The target is a DUF3077 domain-containing protein, possibly a single domain of it.

Target sequence: MTRSRELYNNIDAHLRVIRGLAVILMDNDCFKTEATGHAPAQLDAENEMSIHEAVHLLSDQAQHELIELVDLLGGTPA

Starting minibinder: DKKDKDDDDDKEEAIEMLDNLMKSAKETLDVLEKAKERTEKKKKENGNNGDYDKFIELLDEYIDILKSFIKAIEEAEEKIKKKK

Predicted structure:
Amino acid sequence: MTRSRELYNNIDAHLRVIRGLAVILMDNDCFKTEATGHAPAQLDAENEMSIHEAVHLLSDQAQHELIELVDLLGGTPA
Amino acid sequence: DKKDKDDDDDKEEAIEMLDNLMKSAKETLDVLEKAKERTEKKKKENGNNGDYDKFIELLDEYIDILKSFIKAIEEAEEKIKKKK
């Protein structure tokens, strides 16, 4: 169960960070359009793409760790 | 005997872990779906295709990942609940 708890904690943390980054992206998009295009966005394009890369990497890692966790919790060795 | 009770405790713990992950994944999915909905509305209002389409495509990818994540958790829970 120690490995399972470690995976659980990591996956949960990844999901929390993904959620926070999604909120940042959504708020940034709101600034772009509510400012009617005159005010600059809170994030420049490079930073915005870095956040997208982070979400993708975190999601991918969480998916892989979930597969391992599910195997540990529900799997009987063959 | 003791094995059965220990197995029930392990099952309950596993289900609790998966329930908590499913809840967290659903909260993340909800945020992503709301972000997509807002972006689609802004695209319709503003007529911009490049930046909005790219953002929507990325959000769709993340939404699909989270839906698959939740489905995998649901399937794992059902499998554990059916074991004795």

All structures and outcomes here reflect how a computer model sees the interface, and none is a laboratory measurement.

## Step 1: A14D

A14, in the binder's first helix, rests against target L73. With aspartate in its place, the design ranks about the same, and the starting design remains the current lead. D14 still touches L73, and binder M17 and E61 add contacts with target L69 and H56. A charge beside a leucine is usually unwelcome, so this position may be exposed enough to keep the carboxylate in water.

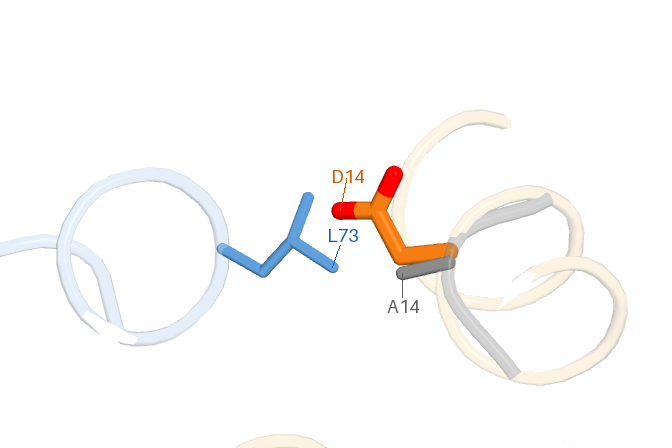
A14D near target L73, with the old side chain in gray, the new one in orange and target residues in blue. Dashes in these pictures mark polar contacts in a single prediction; some don't hold up in repeat predictions, and the text doesn't count them.

## Step 2: I73L

This mutation swaps I73, which meets target L66 from the binder's second helix, for its isomer leucine. The ranking holds steady and the mutation is not kept. The leucine makes the same contact, while binder L32 reaches target A22 and binder F69 reaches target L15. Either branching pattern seems to suit this hydrophobic spot.

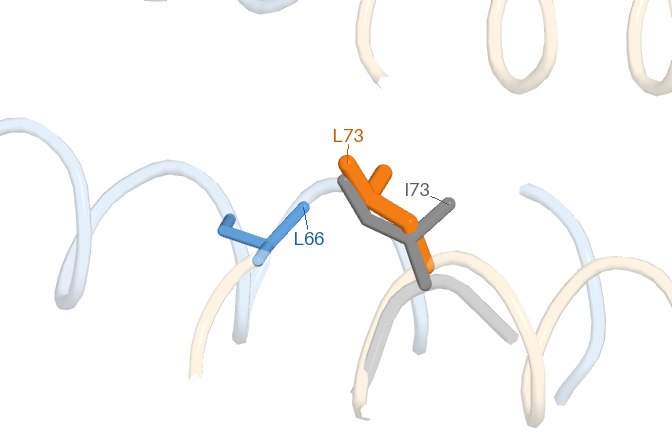
I73L beside target L66.

## Step 3: E61K

Binder E61, in the second helix, hydrogen-bonds to target H56, and lysine reverses its charge. Predicted affinity is essentially unchanged, so the current lead stays. K61 has no consistent contact with the target. The lost bond probably contributes little, as is common for polar contacts that compete with water.

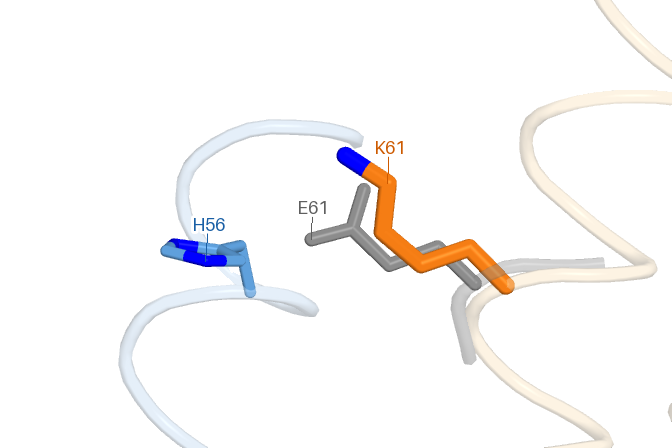
E61K and target H56.

## Step 4: M17Y

In the first helix, binder M17 lies against target R5 and Y8. The tyrosine variant is expected to be a weaker binder and is dropped. Y17 keeps both contacts and adds target S4, and binder D10 and F69 pick up target M1 and L15. However, binder L18 and I80 both lose target L73. The rigid ring may shift the binder at the expense of hydrophobic packing that flexible methionine allows.

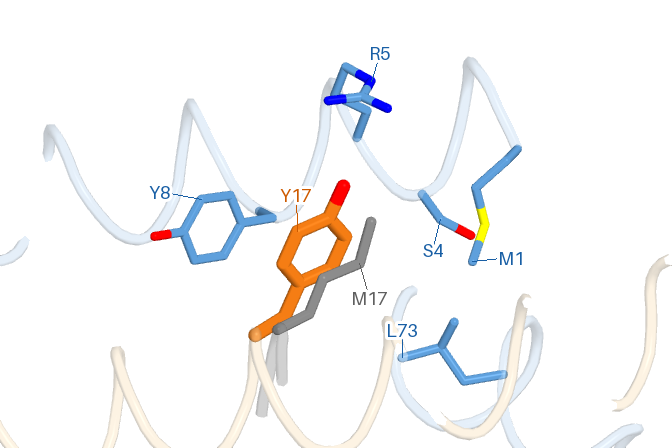
M17Y among target M1, S4, R5, Y8 and L73.

## Step 5: L21D

Binder L21 sits one helical turn further along, nestled against target Y8, I11 and D12. Replacing it with aspartate makes the design rank far lower, and the leucine stays. The model cannot place this binder with confidence, so there are no new contacts to interpret. Aspartate likely removes important nonpolar packing while bringing a negative charge close to target D12.

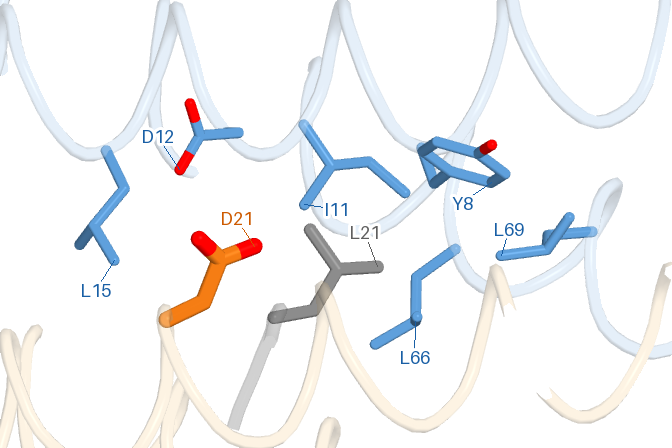
L21D with target Y8, I11, D12, L15, L66 and L69.

## Step 6: I80M

Near the end of the second helix, binder I80 touches target L73 and G74. Methionine here comes out level in the prediction and is not carried forward. M80 holds on to L73 but not G74, and binder F69 gains target L15. This end of the interface appears to accept more than one hydrophobic shape.

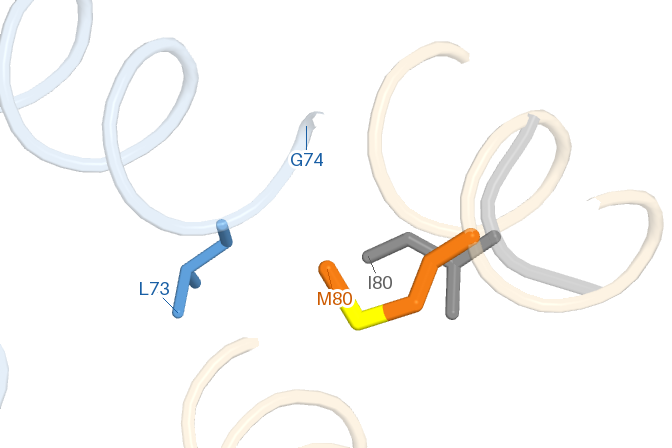
I80M next to target L73 and G74.

## Step 7: L66W

The binder's L66, in the second helix, only grazes target L15. Tryptophan, a much larger residue, is expected to reduce affinity sharply and is discarded. W66 does reach target L15 and I18, and binder F69 also meets L15. But binder S24 loses its hydrogen bond to target D12, and binder T28 loses both its bond to the target L15 backbone and its packing against target I18. The indole seems to make room for itself by displacing the first helix.

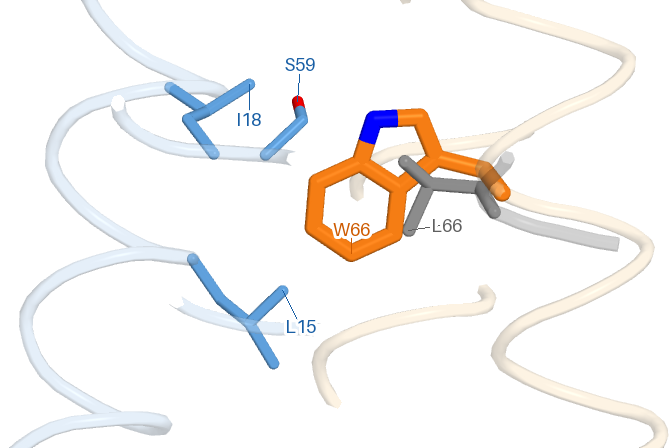
L66W with target L15, I18 and S59.

## Step 8: F69P

Binder F69 extends from the second helix to target I11, A62, Q63 and L66. With proline there, the design comes out behind in the prediction, leaving the current lead in place. P69 touches only Q63. Proline is probably too short to cover this patch, and it may also distort the helix because it cannot donate a backbone hydrogen bond.

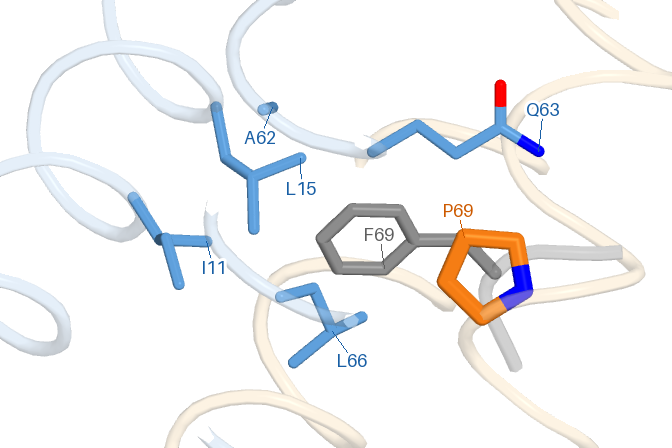
F69P facing target I11, L15, A62, Q63 and L66.

## Step 9: L21Y

Binder L21, which contacts target Y8, I11 and D12, now becomes tyrosine. This variant ranks far worse and is set aside. As with aspartate, the model finds no reliable binding arrangement. Since both a small charged residue and a large aromatic one fare badly, the site probably needs a nonpolar side chain close to leucine in size.

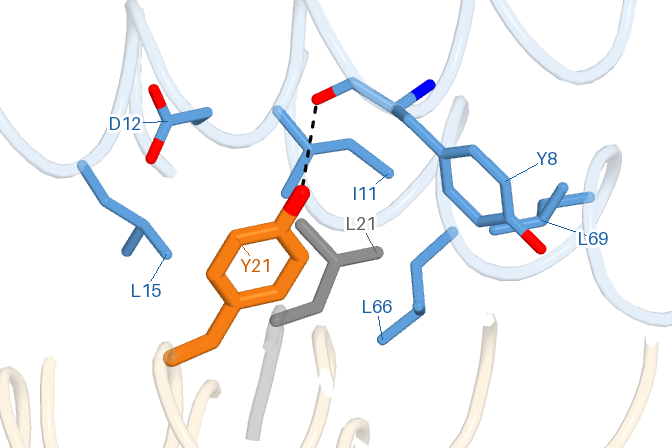
L21Y with target Y8, I11, D12, L15, L66 and L69.

## Step 10: L59F

Binder L59, in the second helix, makes no lasting contact with the target. Phenylalanine here is expected to enhance affinity, and L59F becomes the current lead. F59 packs against target L25 and H52. Around it, binder F55 trades target L25 and D29 for E48, binder L58 gains target M49, and binder Y62 adds side-chain packing with target H52. The ring likely fills a gap that leucine could not span, building an aromatic cluster around the histidine.

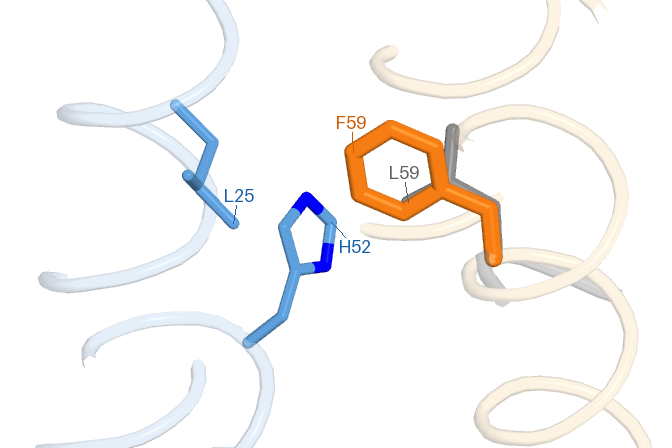
L59F alongside target L25 and H52.

## Step 11: R38Q

Late in the first helix, binder R38 leans on target M26. The glutamine variant ranks higher, so R38Q joins L59F in the current lead. Q38 keeps the packing and adds a hydrogen bond to the backbone of M26, while binder T28 exchanges its backbone hydrogen bond with target L15 for packing against it. A shorter, neutral side chain may sit more comfortably beside the methionine, with the new bond a possible further benefit.

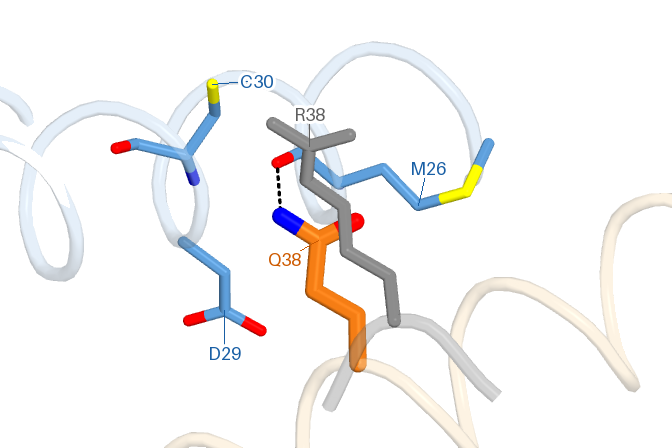
R38Q near target M26, D29 and C30.

## Step 12: D53A

D53 lies early in the binder's second helix and does not engage the target. Alanine leaves the ranking about where it was and is not adopted. A53 makes no regular contact either, which suggests that neither the charge nor alanine's greater helix preference matters much here.

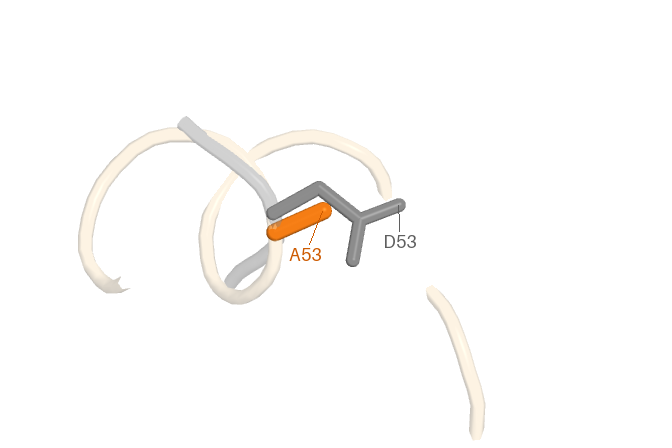
D53A, with no target residue close enough to be drawn.

## Step 13: F69M

In the current lead, binder F69 touches target I11, L15, A62, Q63 and L66. Methionine at this position is expected to make a stronger binder, and the current lead becomes L59F/R38Q/F69M. M69 retains A62, Q63 and L66 but gives up I11 and L15, and binder Q38 loses its hydrogen bond to target M26. The contacts alone do not explain the gain. One possibility is that methionine fits with less strain than the ring while, unlike proline, still covering the patch and supporting the helix.

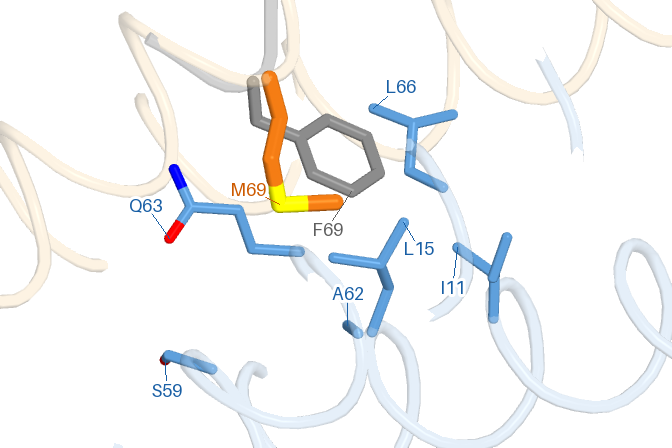
F69M facing target I11, L15, S59, A62, Q63 and L66.

## Step 14: A14D

Binder A14, still against target L73, is changed to aspartate again, this time on the updated lead. The two designs rank about equally, and alanine is retained. D14 keeps the L73 contact. Binder M17 and V31 gain target L69 and A22, while binder N20 loses a hydrogen bond to target Y8. Tolerance in both backgrounds supports the idea that this position is partly exposed.

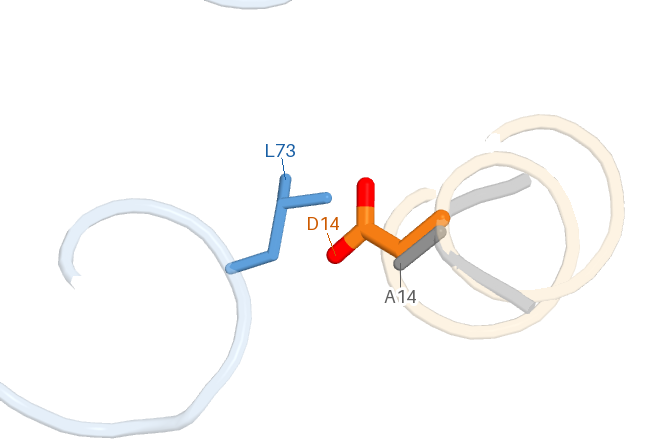
A14D beside target L73.

## Step 15: V31A

V31, in the binder's first helix, packs against target R19. Trimming it to alanine has no clear effect on predicted affinity, and the current lead stands. A31 still touches R19, binder L32 and A35 contact target A22, and binder T28 regains its bond to the target L15 backbone. These small adjustments may offset the lost bulk.

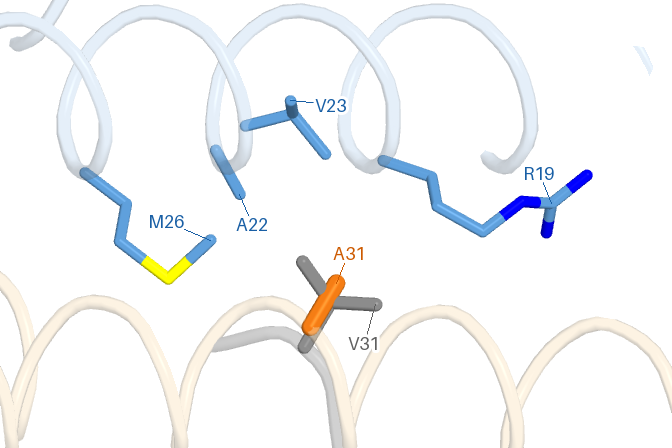
V31A with target R19, A22, V23 and M26.

## Step 16: K2I

Binder K2 is in the N-terminal loop, with no persistent target contact. The isoleucine variant ranks neither clearly higher nor lower and is left behind. I2 also stays off the target, so the added hydrophobic surface presumably has nothing there to pack against.

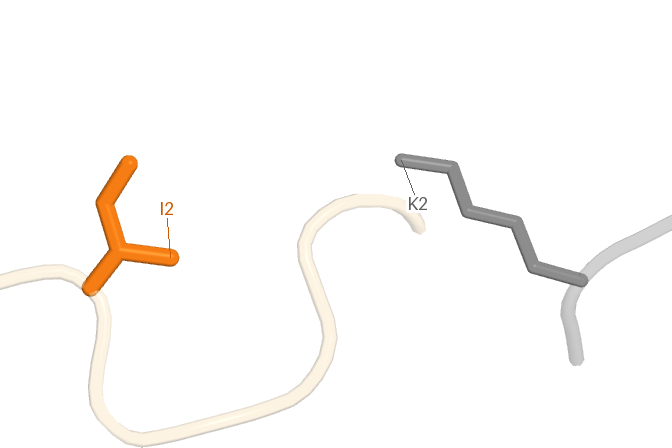
K2I, with the old binder laid onto the new pose and no target residue near enough to be drawn.

## Step 17: N20A

In the current lead, N20 of the binder's first helix both packs against and hydrogen-bonds to target Y8. Alanine comes out about even in the prediction and is not taken up. A20 preserves the packing without the bond, and binder M17 gains target L69. The hydrogen bond appears dispensable.

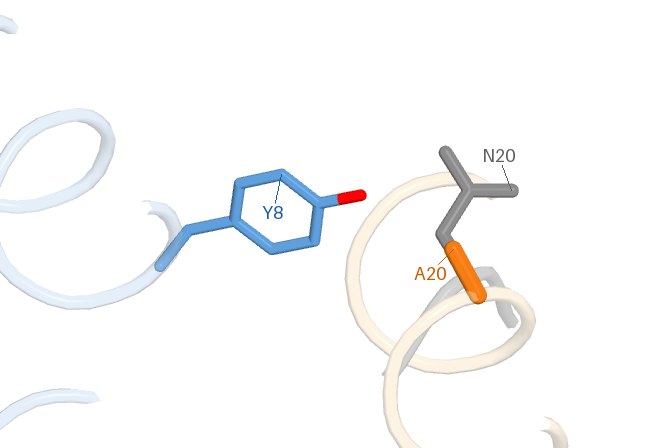
N20A next to target Y8.

## The final design and what the target wants

The best design overall is R38Q/L59F/F69M. It ranks far better than the starting design, and its interface is modelled with confidence.

Final sequence: DKKDKDDDDDKEEAIEMLDNLMKSAKETLDVLEKAKEQTEKKKKENGNNGDYDKFIELFDEYIDILKSMIKAIEEAEEKIKKKK

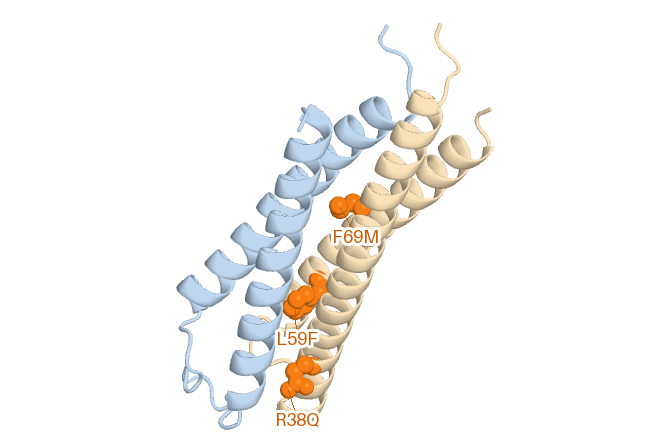
The whole final complex, with the target in pale blue, the binder in pale orange and the side chains that differ from the start as orange spheres.

The predictions favor two binder helices that lay well-fitted hydrophobic side chains along the target's helices. Binder position 21, against target Y8, I11 and D12, is especially sensitive and does best with leucine among the residues tried. Position 59 favors phenylalanine, which joins binder F55, L58 and Y62 around target H52. Position 69 prefers flexible methionine against target A62, Q63 and L66, and position 17 also prefers methionine, beside target R5 and Y8. At position 38, glutamine ranks above arginine, although its contact with target M26 does not persist in the final model.

Binder S24, E27 and T28 form a polar network with target D12 and R19, and binder E13 pairs with target R5. These residues were never mutated, so their importance is inferred from the structures alone. Binder positions 73 and 80 accept the similar hydrophobic residues tried, and positions 2, 14, 20, 31, 53 and 61 tolerate their substitutions without clear gain.

The predictions argue against aspartate or tyrosine at binder position 21, tyrosine at 17, tryptophan at 66 and proline at 69. Added bulk is favored where it appears to fill a gap, and disfavored where it seems to push existing contacts apart.